# Shaping a nanobody against the kinase RsbW

The surface our nanobody covers is a helical face of the serine-protein kinase RsbW, where hydrophobic side chains lie among charged and polar ones. Every structure and binding effect we discuss is a computed prediction rather than something measured at the bench.

Here is the target: MKDRFALEIEGKLENLSLIGDFIGDSMRSFGLDNHKIFEVQLAVDEACTNIIEYGYANEVGMIDIACQRKGDEIVVVIKDRGKPFDPTSVQPPDLNASLEERKAGGLGIYFMKTLMDEVKYEFKEGKNVLTMVVRVSLK

And here is the starting nanobody: QVQLVESGGGLVQAEGSLRLSCLVSGDIDFIFYMGWYRQAPGKQREFVARILVNGRTNYADSVRGRFTISKDNSKKTLYLQMGSLQPEDTAVYYCRLRALGIYWGQGTQVTVSS

Co-folded model of the target and the binder:
Amino acid sequence: MKDRFALEIEGKLENLSLIGDFIGDSMRSFGLDNHKIFEVQLAVDEACTNIIEYGYANEVGMIDIACQRKGDEIVVVIKDRGKPFDPTSVQPPDLNASLEERKAGGLGIYFMKTLMDEVKYEFKEGKNVLTMVVRVSLK
Amino acid sequence: QVQLVESGGGLVQAEGSLRLSCLVSGDIDFIFYMGWYRQAPGKQREFVARILVNGRTNYADSVRGRFTISKDNSKKTLYLQMGSLQPEDTAVYYCRLRALGIYWGQGTQVTVSS
């Protein structure tokens, strides 16, 4: 019955498990199967890892995550006040550059774009706002 | 049916080294990451290190530069190479696997004497 969940949490690497649990519980409540839950968890983990390591770097900042089901769509919005960074502008990784995959974090962003049905970025009101959409079948 | 079995713990002197292993047995899909946690007497279990499906690693600040996490997919084994060990590294070390669910090993004791 509940169609919206939200989490506000410090952007620390040790908190990625709690973020994953929040996403898992939220997606399960929305009726996603385990395979889809795994895909959303992966996309969110990559997004949050980039915020922690790139957007905030050596500083601790907050991450706001909101999940909402709107009919046949699930919308995940991630907000932070780190350095502006548009993950949708990152080029797909070169498959022959495995070392670069690890360092650049581009592989994670590539997974986010391939696992989600839509990915949108905007910077507004001093915040990075990343919106990811997953379309679900009603069953 | 999935089991995580740690090994390689023991008693070591300060500044010494140990290599922990975690063998994954059983069939498991969608391994999102594997990692190590530790729990000292009277303290909460704390994050040590993880390695993501794509090979990316993350470390707690207290072990960065001293510990190295790695995996061997052909052997279904996760490793933690621990160097420059100090008495405060004394703890039970647990292997953790995140897939569709969370799996823990039984833990292996590491004791660092001064």

Numbering runs sequentially along each chain, without an antibody scheme. Substitutions are always in the binder, and we compare each variant with the reference, the best design so far.

## R to L at position 56

We begin in CDR2, where the binder's R56 only grazes target T49 and G105. Leucine here brings a large predicted loss. The variant cannot be placed reliably on the target; perhaps an acidic neighborhood favors arginine's charge.

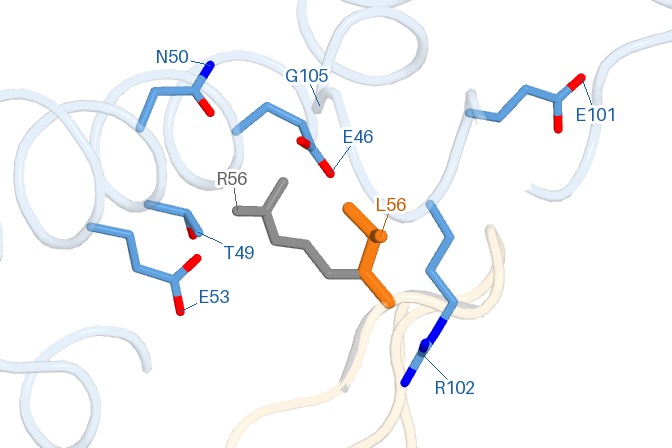
R to L at position 56 near target T49, E53 and G105, with the old side chain gray, the new one orange and target residues blue. Dashes in these pictures mark polar contacts in a single prediction; the description keeps to bonds found in a majority of the models.

## Y to R at position 59

The binder's Y59, also in CDR2, makes no lasting contact with the target. Arginine is expected to hurt. Its binding position is uncertain, and the contacts offer no explanation.

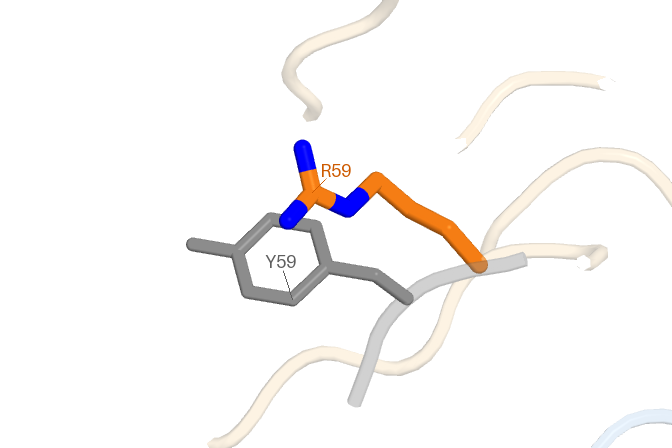
Y to R at position 59, with no target residue close enough to draw.

## F to Y at position 32, V to G at 53, L to G at 100

In CDR1, F32 lies against target F38, Q41, L42 and D45. The binder's V53 brushes target L42, and L100, in CDR3, rests on target N34. The predicted effect is strongly negative. No dependable complex emerges. Adding a hydroxyl and removing side chains may weaken hydrophobic packing, but we cannot separate the substitutions.

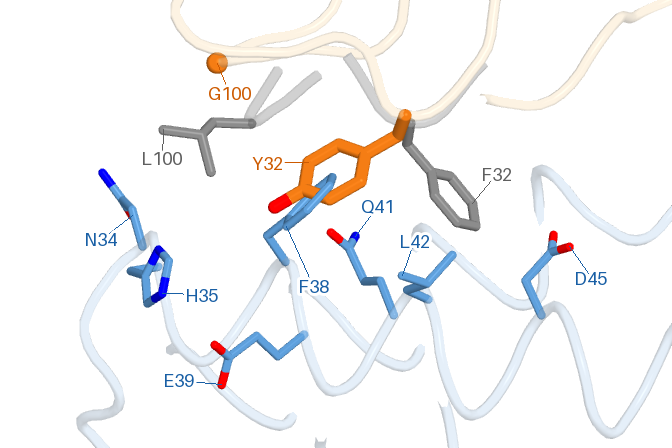
F to Y at 32 and L to G at 100, with target N34, F38 and L42.

## R to Y at position 50, R to H at 56, N to R at 58

Within CDR2, R50 touches target L16 and forms a salt bridge with target D45. R56 and N58 skim target T49 and L13, respectively. This variant underperforms badly in silico. Its placement is unresolved; removing both original arginines may cost attraction to the acidic surface.

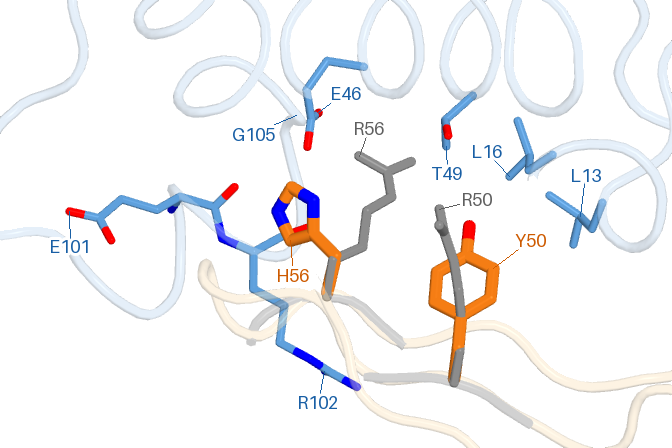
R to Y at 50 and R to H at 56, with target L13, L16 and T49.

## L to H at position 100

Now only L100 changes, the binder residue beside target N34. Histidine is expected to hurt considerably. With no trustworthy complex to inspect, we can only suspect that a rigid ring fits this spot poorly.

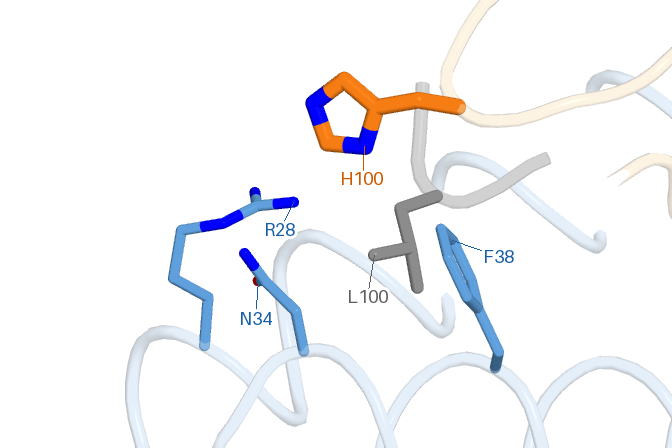
L to H at position 100, with target R28, N34 and F38.

## R to N at position 50, L to Y at 52, N to I at 58

The binder's R50 pairs with target D45, which L52 just reaches, while N58 grazes target L13. We get a predicted loss. The binding mode is unclear, and any of these CDR2 substitutions could be responsible.

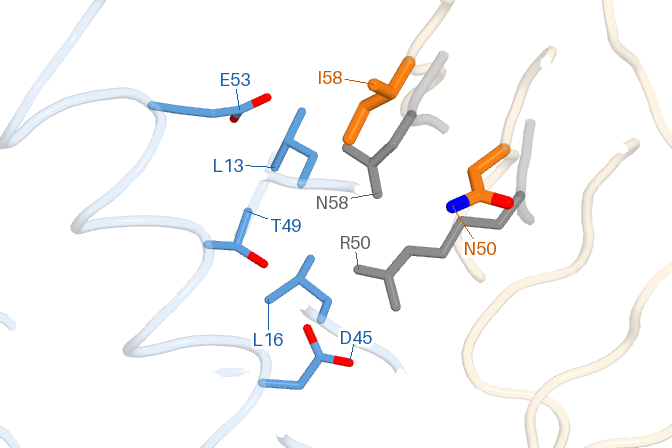
R to N at 50 and N to I at 58, with target L13, L16 and D45.

## Y to W at position 33

Back in CDR1, Y33 lightly touches target S17. The predicted effect of tryptophan is sharply negative. The variant finds no convincing fit, possibly because the larger ring needs more room and lacks tyrosine's hydroxyl.

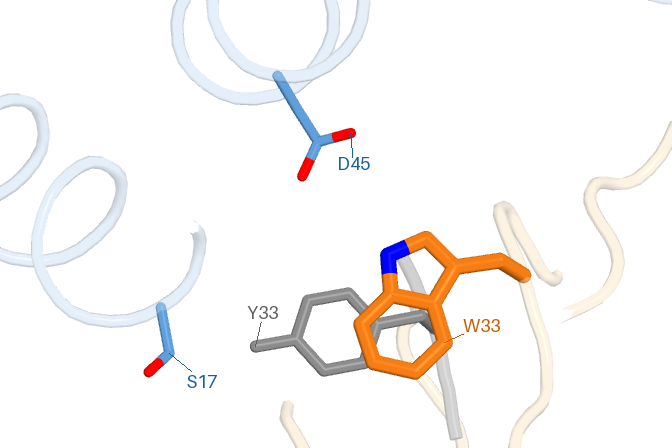
Y to W at position 33, with target S17 and D45.

## R to H at position 98, L to Y at 100

In CDR3, R98 forms a salt bridge with target D21, and L100 meets target N34. The pair underperforms in silico. New contacts cannot be assigned, though mostly neutral histidine would be a poor partner for aspartate.

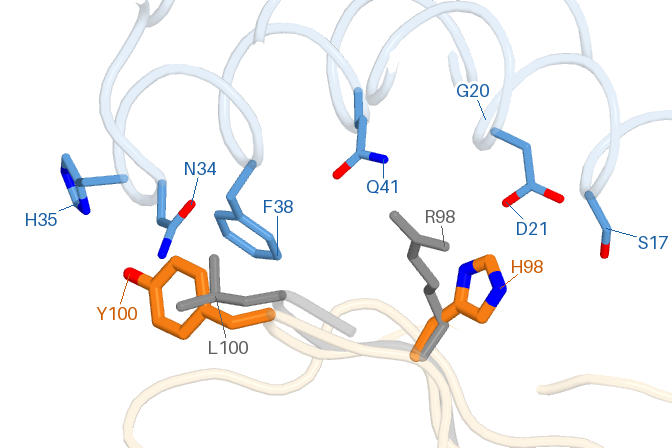
R to H at 98 and L to Y at 100, with target D21, N34 and F38.

## F to H at position 32, L to G at 100

The binder's F32 covers the patch around target F38 and L42, and L100 adjoins target N34. The result is a large predicted loss. Again the complex is poorly defined. Polar histidine may suit that oily patch badly, although glycine could contribute.

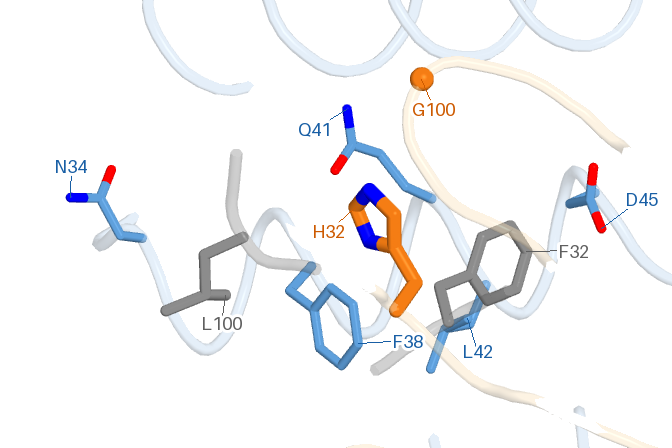
F to H at 32 and L to G at 100, with target N34, F38 and L42.

## F to Y at position 30, V to F at 53, L to G at 100

F30, in CDR1, leans on target H35 and F38. The binder's V53 hardly reaches target L42, and L100 touches target N34. This combination is expected to help, and it becomes the reference.

Y30 keeps the old contacts and adds target N34. F53 spreads across target F38, L42 and F111, while G100's backbone hydrogen-bonds to target R28. Fuller hydrophobic coverage is a plausible reason, but no substitution earns the credit alone. Notice that the same glycine appears in earlier losing variants.

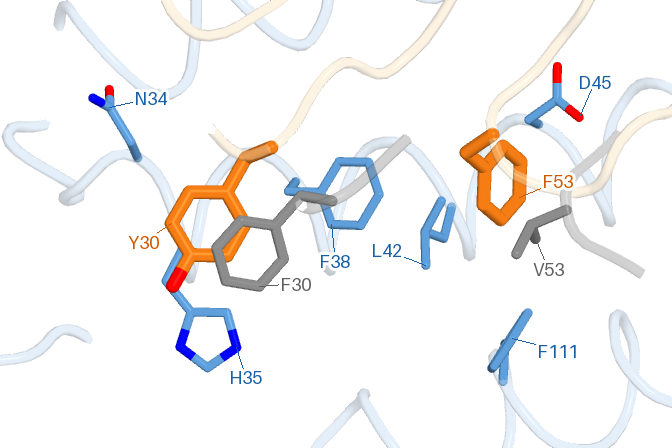
F to Y at 30 and V to F at 53, with target N34, H35, F38, L42 and F111.

## R to T at position 50

In this reference, the binder's R50 lies against target L16 and S17, without its earlier salt bridge. Threonine delivers a large predicted gain, and we carry it forward.

T50 only brushes target S17, while the binder's L52 now settles against target L16. Removing a long, unpaired charge may let CDR2 seat better. The earlier tyrosine and asparagine come with other substitutions and in a different background, so they neither confirm nor refute this.

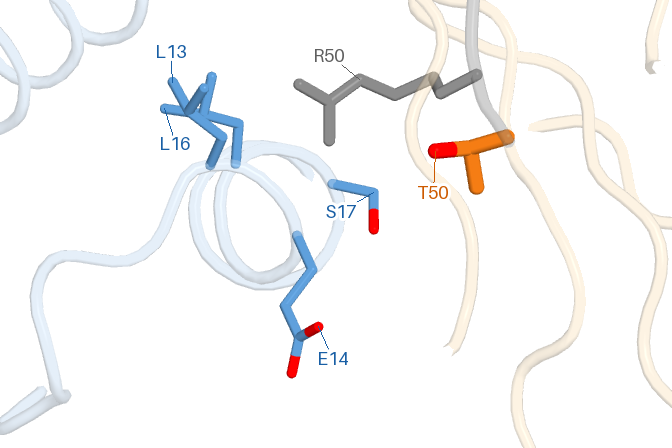
R to T at position 50, with target L13, E14, L16 and S17.

## Y to F at position 30, T to R at 50, F to G at 53

The binder's Y30 contacts target N34, H35 and F38; T50 skims target S17; and F53 meets target F38, L42 and D45. The variant falls far short of the reference in silico. It has no reliable placement, plausibly because it restores the bulky arginine while deleting an interface ring.

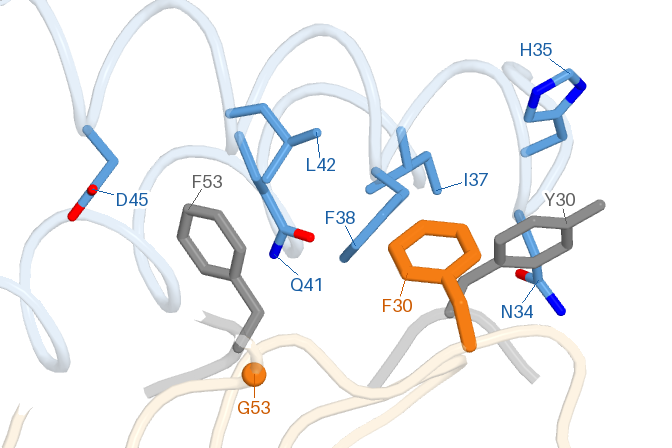
Y to F at 30 and F to G at 53, with target N34, H35, F38 and L42.

## F to W at position 32, Y to L at 33

The binder's F32 now touches target G20, Q41 and D45. Y33 lies along target S17 and D21, hydrogen-bonding to the latter. These substitutions are expected to hurt severely. The fit is undetermined, but tryptophan may crowd the helices, and leucine cannot supply that hydrogen bond.

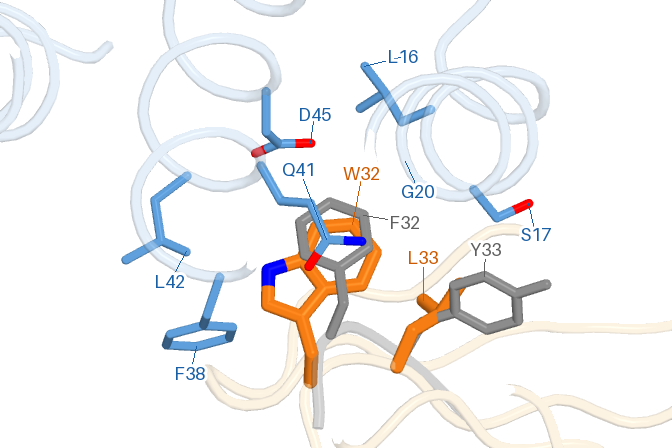
F to W at 32 and Y to L at 33, with target S17, G20, Q41 and D45.

## N to Y at position 58, R to L at 98

The binder's N58 hydrogen-bonds to the backbone of target L13 and touches target E14. R98 contacts target G24, hydrogen-bonds to target D21's backbone, and forms salt bridges with target D21 and D25. The predicted loss is large. No clear complex results, probably reflecting the disruption of these polar anchors.

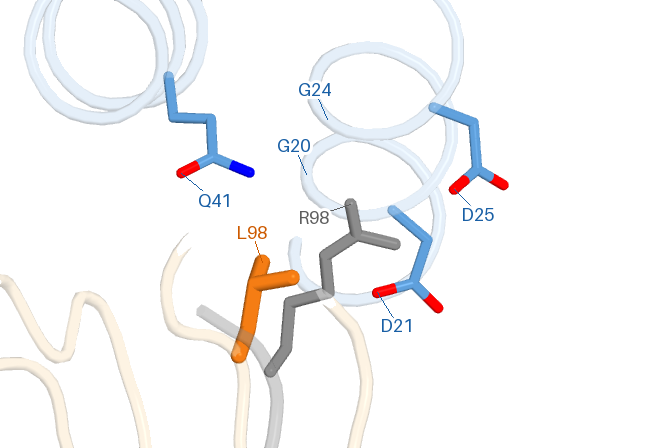
R to L at position 98, with target D21, G24 and D25.

## L to F at position 52, I to V at 102

The binder's L52 rests on target L16, while I102, in CDR3, grazes target D21. This variant outperforms in silico and becomes the reference.

F52 spans target L16 and S17, and V102 has no persistent contact. The binder's F32 regains target F38 and L42, and R56 switches its salt bridge from target E53 to D45. Meanwhile, F53 loses target D45 and R98 loses target G24. The broader ring may improve seating, though we never test it alone.

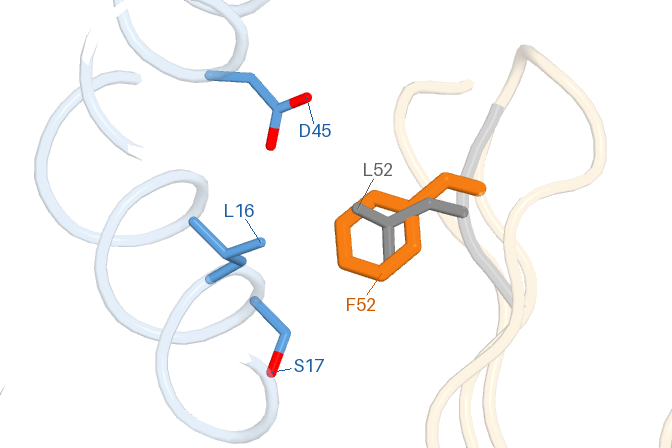
L to F at position 52, with target L16, S17 and D45.

## N to K at position 58

The binder's N58 touches target L13 and E14 and hydrogen-bonds to L13's backbone. With lysine, the predicted effect is strongly negative.

K58 still touches target L13 but loses the hydrogen bond and the E14 contact. The binder's framework residue D61 no longer sits near the like charge of target E14, yet that relief apparently cannot compensate. A short amide probably suits this backbone better.

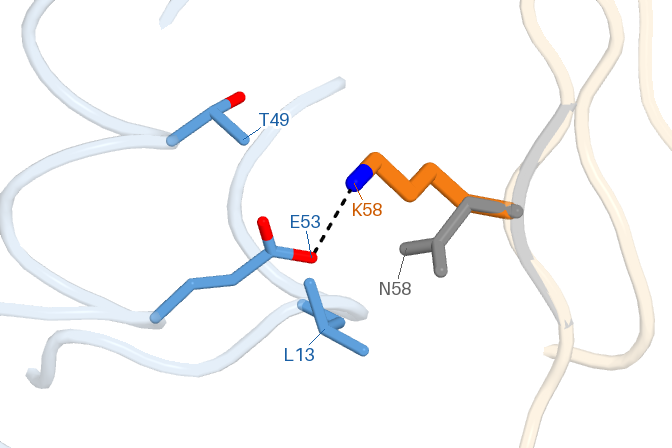
N to K at position 58, with target L13, T49 and E53.

## The resulting design and what RsbW wants

The best design overall carries Y30, T50, F52, F53, G100 and V102. It far outperforms the start in silico, with a confidently modelled interface.

Its sequence is: QVQLVESGGGLVQAEGSLRLSCLVSGDIDYIFYMGWYRQAPGKQREFVATIFFNGRTNYADSVRGRFTISKDNSKKTLYLQMGSLQPEDTAVYYCRLRAGGVYWGQGTQVTVSS

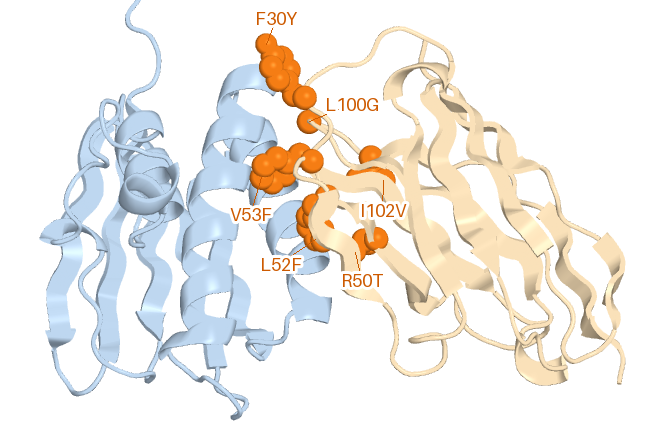
The final complex, with the target pale blue, the binder pale orange and side chains that differ from the start as orange spheres.

The predictions favor aromatic coverage: binder Y30, F32 and F53 around target F38, and binder F52 over target L16 and S17. They also favor polar anchors. Binder R56 pairs with target D45, R96 with target D21, and R98 with target D21 and D25. Binder Y33 hydrogen-bonds to target D21, and N58 to the backbone of target L13.

Small residues have a place too, with threonine at binder position 50 and, in this combination, glycine at 100, whose backbone meets target R28. The predictions argue against restoring R50, or introducing W33, L56, K58, R59 or H100 into the binder. Variants that replace its F32 or R98 also fare poorly, although always alongside other substitutions.